Redesigning a minibinder against the UPF0125 protein GWP57_06605

The target was the UPF0125 protein GWP57_06605 from Pseudomonadota, or possibly one domain of it.

Target sequence: MQTERITVEVVLAMPDSQAMLEVSIPEGAVVAEAIEKSGIAGRFPQLDVSKLIPGVWGNVVSRGHRLADGDRVELYRPLQIDPREARRQLAQSGRTMRHADDGDAQSPGSSS

Starting minibinder: SPMEEVARLFEELADIYVEASRALNEIESPEERRALKKLMSKVQDNLADLFPILNPGASLGELLQIIAARNQ

The predicted pose of the binder on its target:
């Protein structure tokens, strides 16, 4: 087994914080190791890195996900909105028409 | 209009990025993976250029968050 090194990036994807850190780690290392080696927790001591969601090139992954050379580890905020709720909100915001279950009477506002 | 064209391009590039992100799981060749990541980085650079035009004051972090949510 050859112990070669790979280079990965660790990116903090926060609205008000920016960090992009290159990390050299052994081939076969996992996301958790890249996060630790990046030192990102020490740079942002008020941030609980363990609660962030890791991703690789836009795919959410576990901290045990194996990395390859040139991978980009991204740390996201936990999503606050259920996908079903977000879809419902979108449908609601895009709709401005009246409720029309009574066959479009001439007096629009009374049908509820 | 120019703003509608920017929004359309952003959506198309975001879709391309997401599909490429998923395709990385299917590619085994290290050289092909490296080439795809390089193209994805260029697509992301373009997204990063368009995003603040559509969302003044927005950060790269917000862009990355949106892409990850789109990929869910």
């Amino acid at each position: 087994m050859q112990t070669e090194r790979i280079t990965v990036e660790v990116v903090l994807a926060m609205p008000d914080s920016q960090a992009m850190l290159e990390v050299s780690i052994p081939e076969g290392a996992v996301v958790a190791e890249a996060i630790e080696k990046s030192g990102i927790a020490g740079r942002f001591p008020q941030l609980d890195v363990s609660k962030l969601i890791p991703g690789v090139w836009g795919n959410v992954v576990s901290r045990g996900h194996r990395l390859a050379d040139g991978d980009r580890v991204e740390l996201y905020r936990p999503l606050q909105i259920d996908p079903r709720e977000a879809r419902r909100q979108l449908a609601q915001s895009g709709r401005t028409m009246r409720h029309a279950d009574d066959g479009d009477a001439q007096s629009p506002g009374s049908s509820s | 209009s120019p703003m509608e064209e920017v929004a359309r391009l952003f959506e198309e590039l975001a879709d391309i990025y997401v599909e490429a992100s998923r395709a990385l799981n299917e590619i085994e060749s290290p050289e092909e993976r490296r080439a795809l990541k390089k193209l994805m980085s260029k697509v992301q650079d373009n997204l990063a250029d368009l995003f603040p035009i559509l969302n003044p004051g927005a950060s790269l972090g917000e862009l990355l968050q949106i892409i990850a949510a789109r990929n869910q």

Every structure here was computed rather than measured, and every verdict on binding is a prediction drawn from a modeled interface.

Step 1. The replacement S41Q was flagged as a possible gain in affinity. The serine, on the binder's second helix, had only grazed target W57 and R72. Glutamine made a hydrogen bond to R72, presumably because its longer side chain could bring a polar group within reach. This design became the baseline, the best so far.

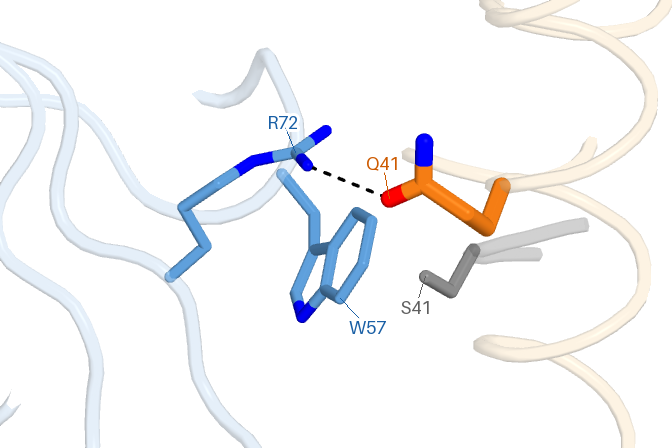
S41Q beside target W57 and R72, with the old side chain gray, the new one orange and target residues blue. Here and below, any dashes link polar atoms that lie close in one sampled model; the description keeps to bonds found in a majority of the models.

Step 2. According to the prediction, R70Y made the binder worse at holding the target. The arginine, on the third helix, had no steady partner. Tyrosine lay against target R87 and hydrogen-bonded to it, but the binder also shifted, so the new contact may have cost some fit elsewhere. We kept R70.

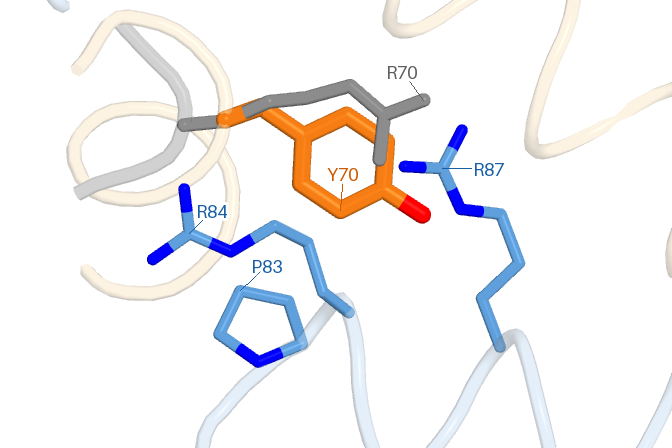
R70Y near target P83, R84 and R87, with the old binder laid onto the new pose.

Step 3. Modeling suggested that the binder gained affinity with N25M. On the first helix, asparagine had hardly reached target N59, whereas the long, flexible methionine settled against it, probably burying more surface. Binder K37 also picked up contact with target G70, and binder Q72 with target L79. M25 joined Q41 in the baseline.

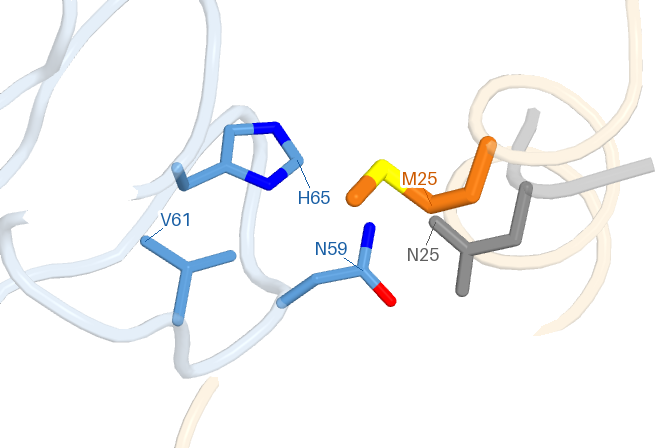
N25M with target N59, V61 and H65.

Step 4. G61N+N71V appeared to leave the binder less potent than the baseline in the model. On the third helix, N61 rested on target A13, while binder L64 lost that contact. V71 still touched target G58 and N59, but could not make the asparagine's hydrogen bonds to them. Those bonds were a plausible cost, although the two replacements were never separated. Neither was kept.

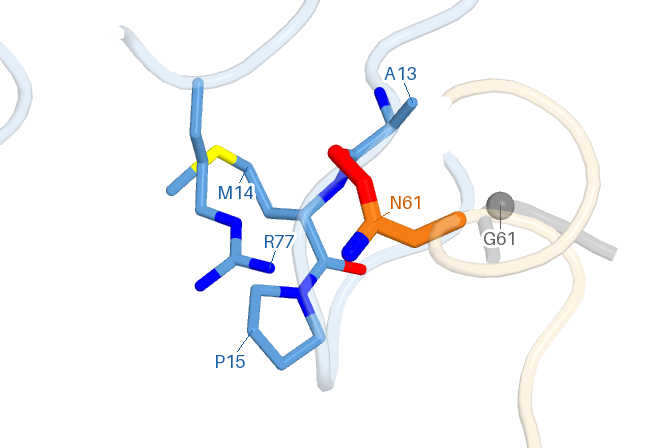
G61N with target A13, M14, P15 and R77.

Step 5. E62W probably made a far worse binder, going by the calculation. The glutamate, on the third helix, had formed a salt bridge with target R77. Tryptophan gave up that charge pairing and merely brushed target M14 and P15, and binder Q41 lost its hydrogen bond too. Bulk seemed a poor substitute for charge here, and E62 stayed.

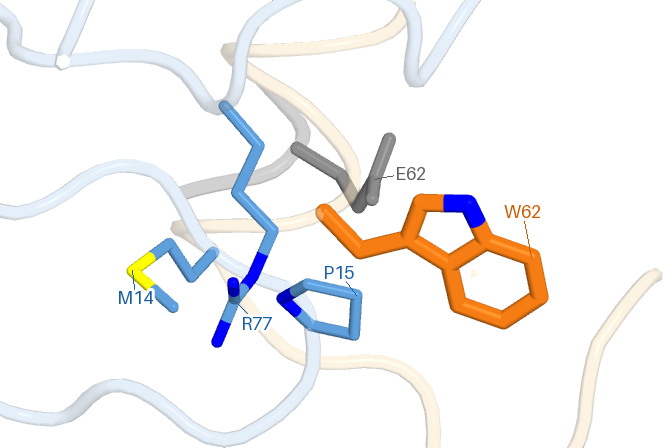
E62W with target M14, P15 and R77.

Step 6. L64E+Q65A came back as a large predicted loss of affinity. On the third helix, L64 had rested on target A13, while Q65 had covered target Y76, R77 and L79 and hydrogen-bonded to the R77 backbone. Neither new residue held a steady contact, and the binder docked differently. Adding charge at a nonpolar contact and shortening its neighbor could each have hurt. We discarded the pair.

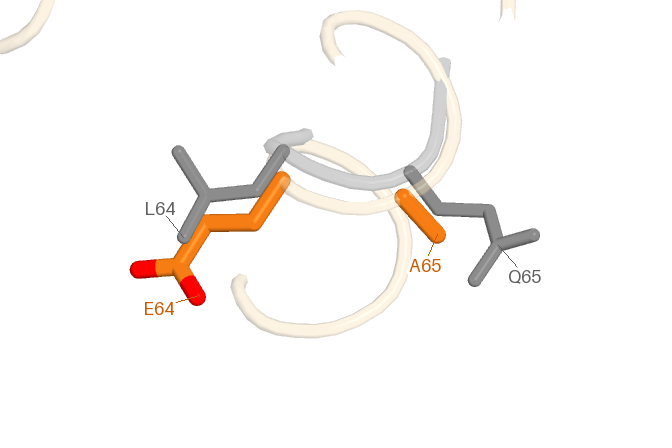
L64E+Q65A, with the old binder laid onto the new pose and no target residue close enough to be drawn.

Step 7. With Y17F, the predicted hold on the target weakened. The tyrosine, on the first helix, had only skimmed target W57, R72 and E74. Phenylalanine packed against W57, while binder Q72 lost touch with target L79. The hydroxyl may have suited the charged surroundings, but these contacts did not clearly explain the result. Y17 remained.

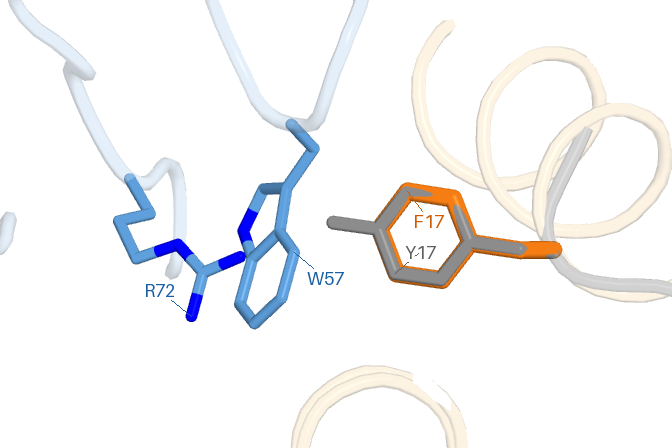
Y17F near target W57 and R72, with the old binder laid onto the new pose.

Step 8. Modeling indicated that R22P+R33V cost the binder much of its affinity. Position 22 hardly met target N59 before or after, but proline tends to disrupt a helix. On the second helix, valine removed the salt bridge from R33 to target D71. The binder shifted, gaining contacts with target L90 while its K37 let go of target D69 and G70. Either replacement could have been responsible, and both were dropped.

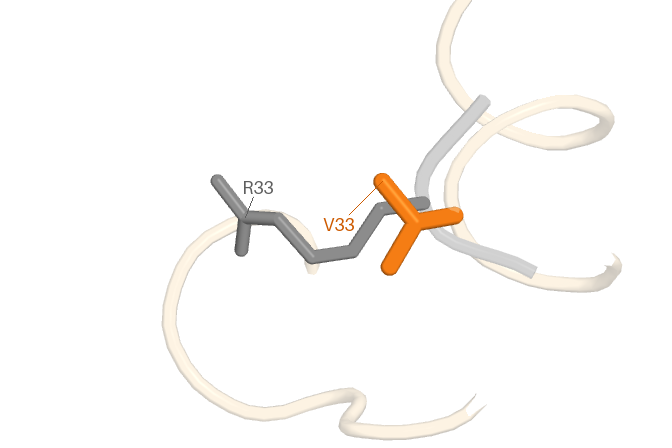
R33V, with the old binder laid onto the new pose and no target residue near enough to be drawn.

Step 9. S21L was expected to render the binder far less potent. On the first helix, the serine's backbone had hydrogen-bonded to target N59, and in the starting design S21 had also bonded to the backbone of target W57. With leucine, no reliable bound arrangement emerged. A bulky, nonpolar side chain likely did not fit so close to this target loop, and we kept serine.

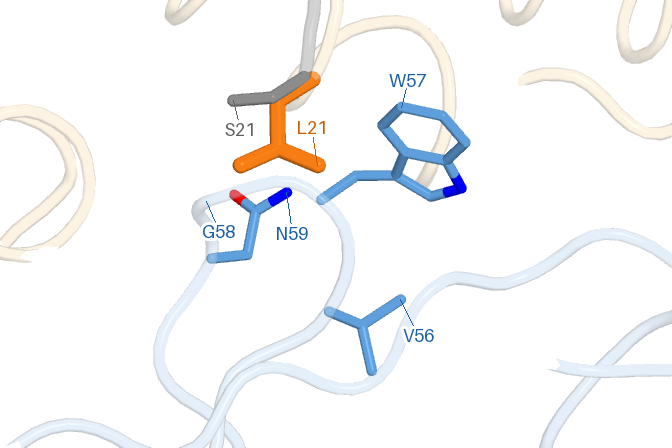
S21L, laid onto the earlier design's pose, with target V56, W57, G58 and N59.

Step 10. L24I+A68D was judged likely to bind far worse. Binder L24, on the first helix, had lain against target W57, and binder A68, on the third, against target Y76. The variant could not be placed with confidence. Isoleucine branches closer to the backbone, and aspartate would bring charge against an aromatic ring, so either might have spoiled the packing. Both were set aside.

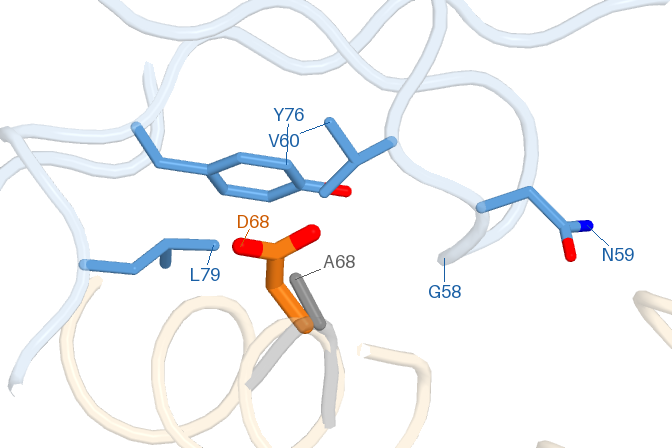
A68D, laid onto the earlier design's pose, with target G58, N59, V60, Y76 and L79.

Step 11. I67L was flagged as probably making no difference to affinity. The isoleucine, on the third helix, had just grazed target G58, and leucine had no lasting contact, although binder Q65 slipped off target L79. A conservative swap at the margin apparently mattered little, and the baseline stood.

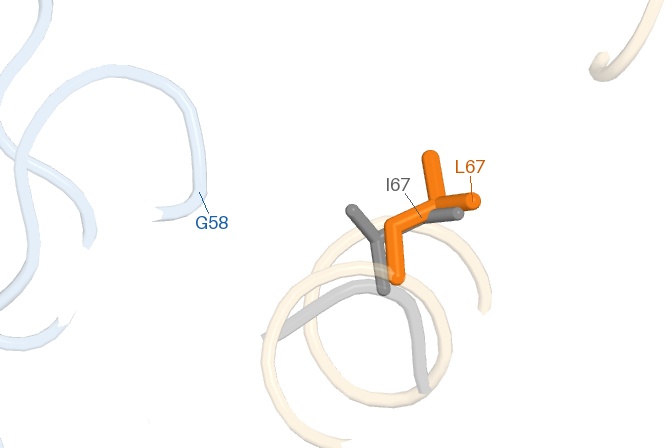
I67L with target G58.

Step 12. According to the prediction, K37I+A69I left the binder much worse at holding the target. On the second helix, isoleucine preserved K37's packing on target W57 and G70, but lost its hydrogen bond to the target D69 backbone and its salt bridge with target D71. Binder I69 found no steady partner, and the pose moved. The missing lysine amine was the likelier cause, though it was not tested alone. We kept neither.

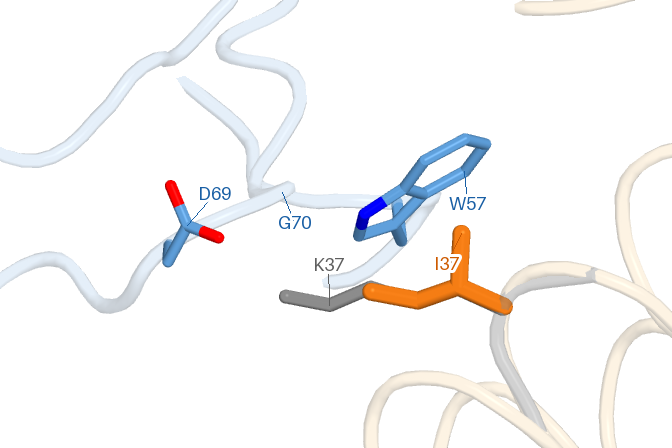
K37I near target W57, D69 and G70, with the old binder laid onto the new pose.

Step 13. The modeled affinity fell with L64R. Arginine kept the leucine's contact with target A13, added one with target V11 and formed a salt bridge with target E74. However, it also came close to the positive target R72. Repulsion and the cost of burying a charge may have outweighed the gains, which would fit the pair containing E64 also faring poorly. Leucine stayed.

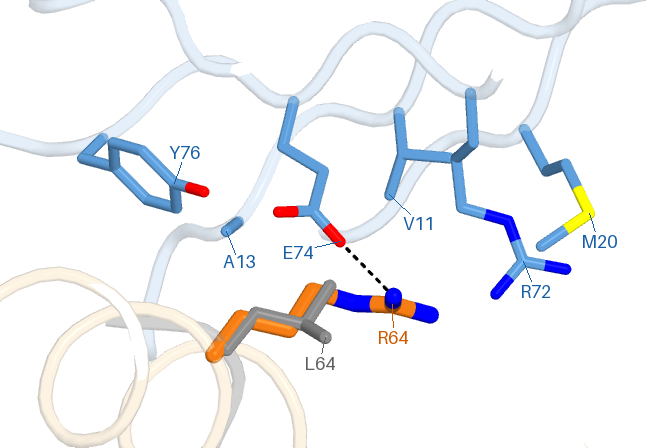
L64R with target V11, A13, M20, R72, E74 and Y76.

Step 14. S59M left the binder, by prediction, far less potent than the baseline. The serine sat in the loop before the third helix, against target P15, whose backbone it had hydrogen-bonded to at the start. Methionine gave no trustworthy complex. This corner may have needed a small polar residue, for clearance or to help start the helix, and S59 was retained.

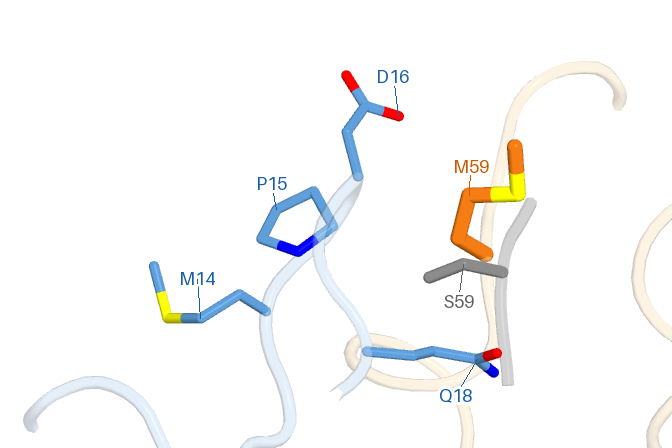
S59M with target M14, P15, D16 and Q18.

Step 15. R33W probably produced a much weaker binder, as computed. The arginine had paired with target D71, and with tryptophan the model found no convincing pose. A large, neutral ring may have been ill suited to this acidic target loop, though without a dependable structure we could not separate bulk from lost charge. The baseline was unchanged.

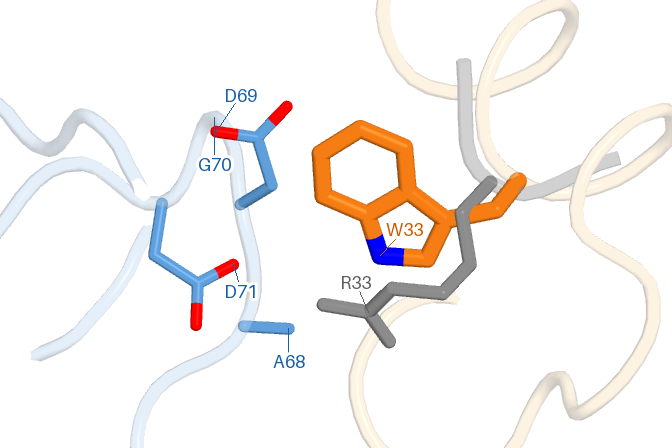
R33W, laid onto the earlier design's pose, with target A68, D69, G70 and D71.

Step 16. R33K+Q65F was flagged as a possible gain in affinity. Binder K33 stayed positive but had no steady contact, so the salt bridge from this position to target D71 was evidently dispensable here. Binder F65 gave up the glutamine's backbone hydrogen bond and its contact with target Y76, and packed on target R77 and L79 as the pose shifted. A ring could suit those aliphatic surfaces, but neither replacement could be credited alone. Both entered the baseline.

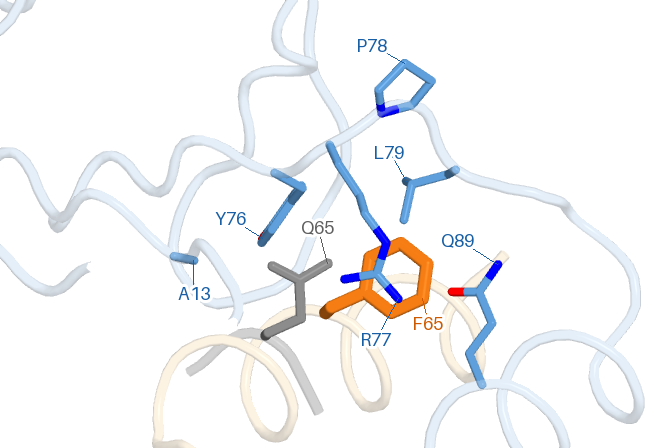
Q65F with target A13, Y76, R77, P78, L79 and Q89.

Step 17. Modeling suggested that the binder gained affinity with Q44E. On the second helix, a hydrogen bond to target R72 became a salt bridge, adding charge attraction with almost no change in size. The pose shifted and binder Q41 lost its own bond to R72, but the exchange appeared worthwhile. E44 was carried forward.

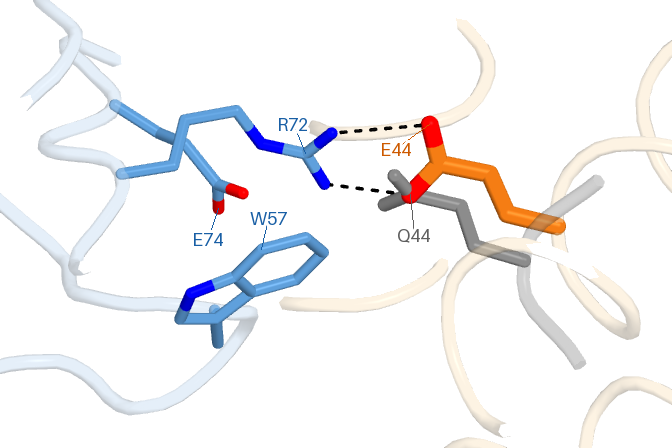
Q44E with target W57, R72 and E74.

That last design, carrying N25M+R33K+S41Q+Q44E+Q65F, was the best overall. It had a confidently modeled interface and was predicted to bind far better than the start.

Final minibinder: SPMEEVARLFEELADIYVEASRALMEIESPEEKRALKKLMQKVEDNLADLFPILNPGASLGELLFIIAARNQ

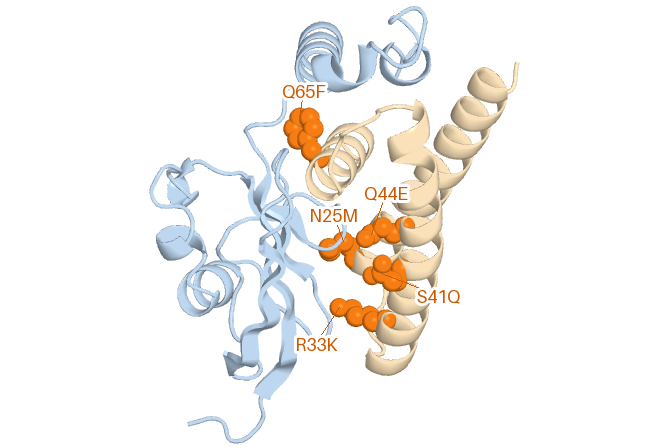
The whole final complex, with the target pale blue, the binder pale orange and side chains that differ from the start as orange spheres.

So what did this target want? The predictions favored nonpolar packing surrounded by well-matched polar groups. Binder L24, M40 and the stem of K37 covered target W57, and binder M25 lay on target V56 and N59. On the third helix, L64 met target A13 and E74, the small A68 met target Y76, and F65 met target R77 and L79.

Around that packing, the favored designs paired binder K37 with target D71, binder E44 with target R72, and binder E62 with target R77. The binder's Y17 ended up hydrogen-bonded to target R72 as well. Small serines at binder positions 21 and 59 approached the target backbone, and binder N71 bonded to target G58 and N59. Support for L24, K37, A68 and N71 was less direct, because each was replaced only as part of a pair.

The predictions argued against bulk at binder positions 21 and 59, charge at 64, and removing the charge at 62 or the hydroxyl at 17. Position 33 fared best when it stayed positive, even without a salt bridge. Finally, a new contact was not enough by itself: tyrosine at 70 and arginine at 64 both added interactions, yet both lowered the predicted affinity.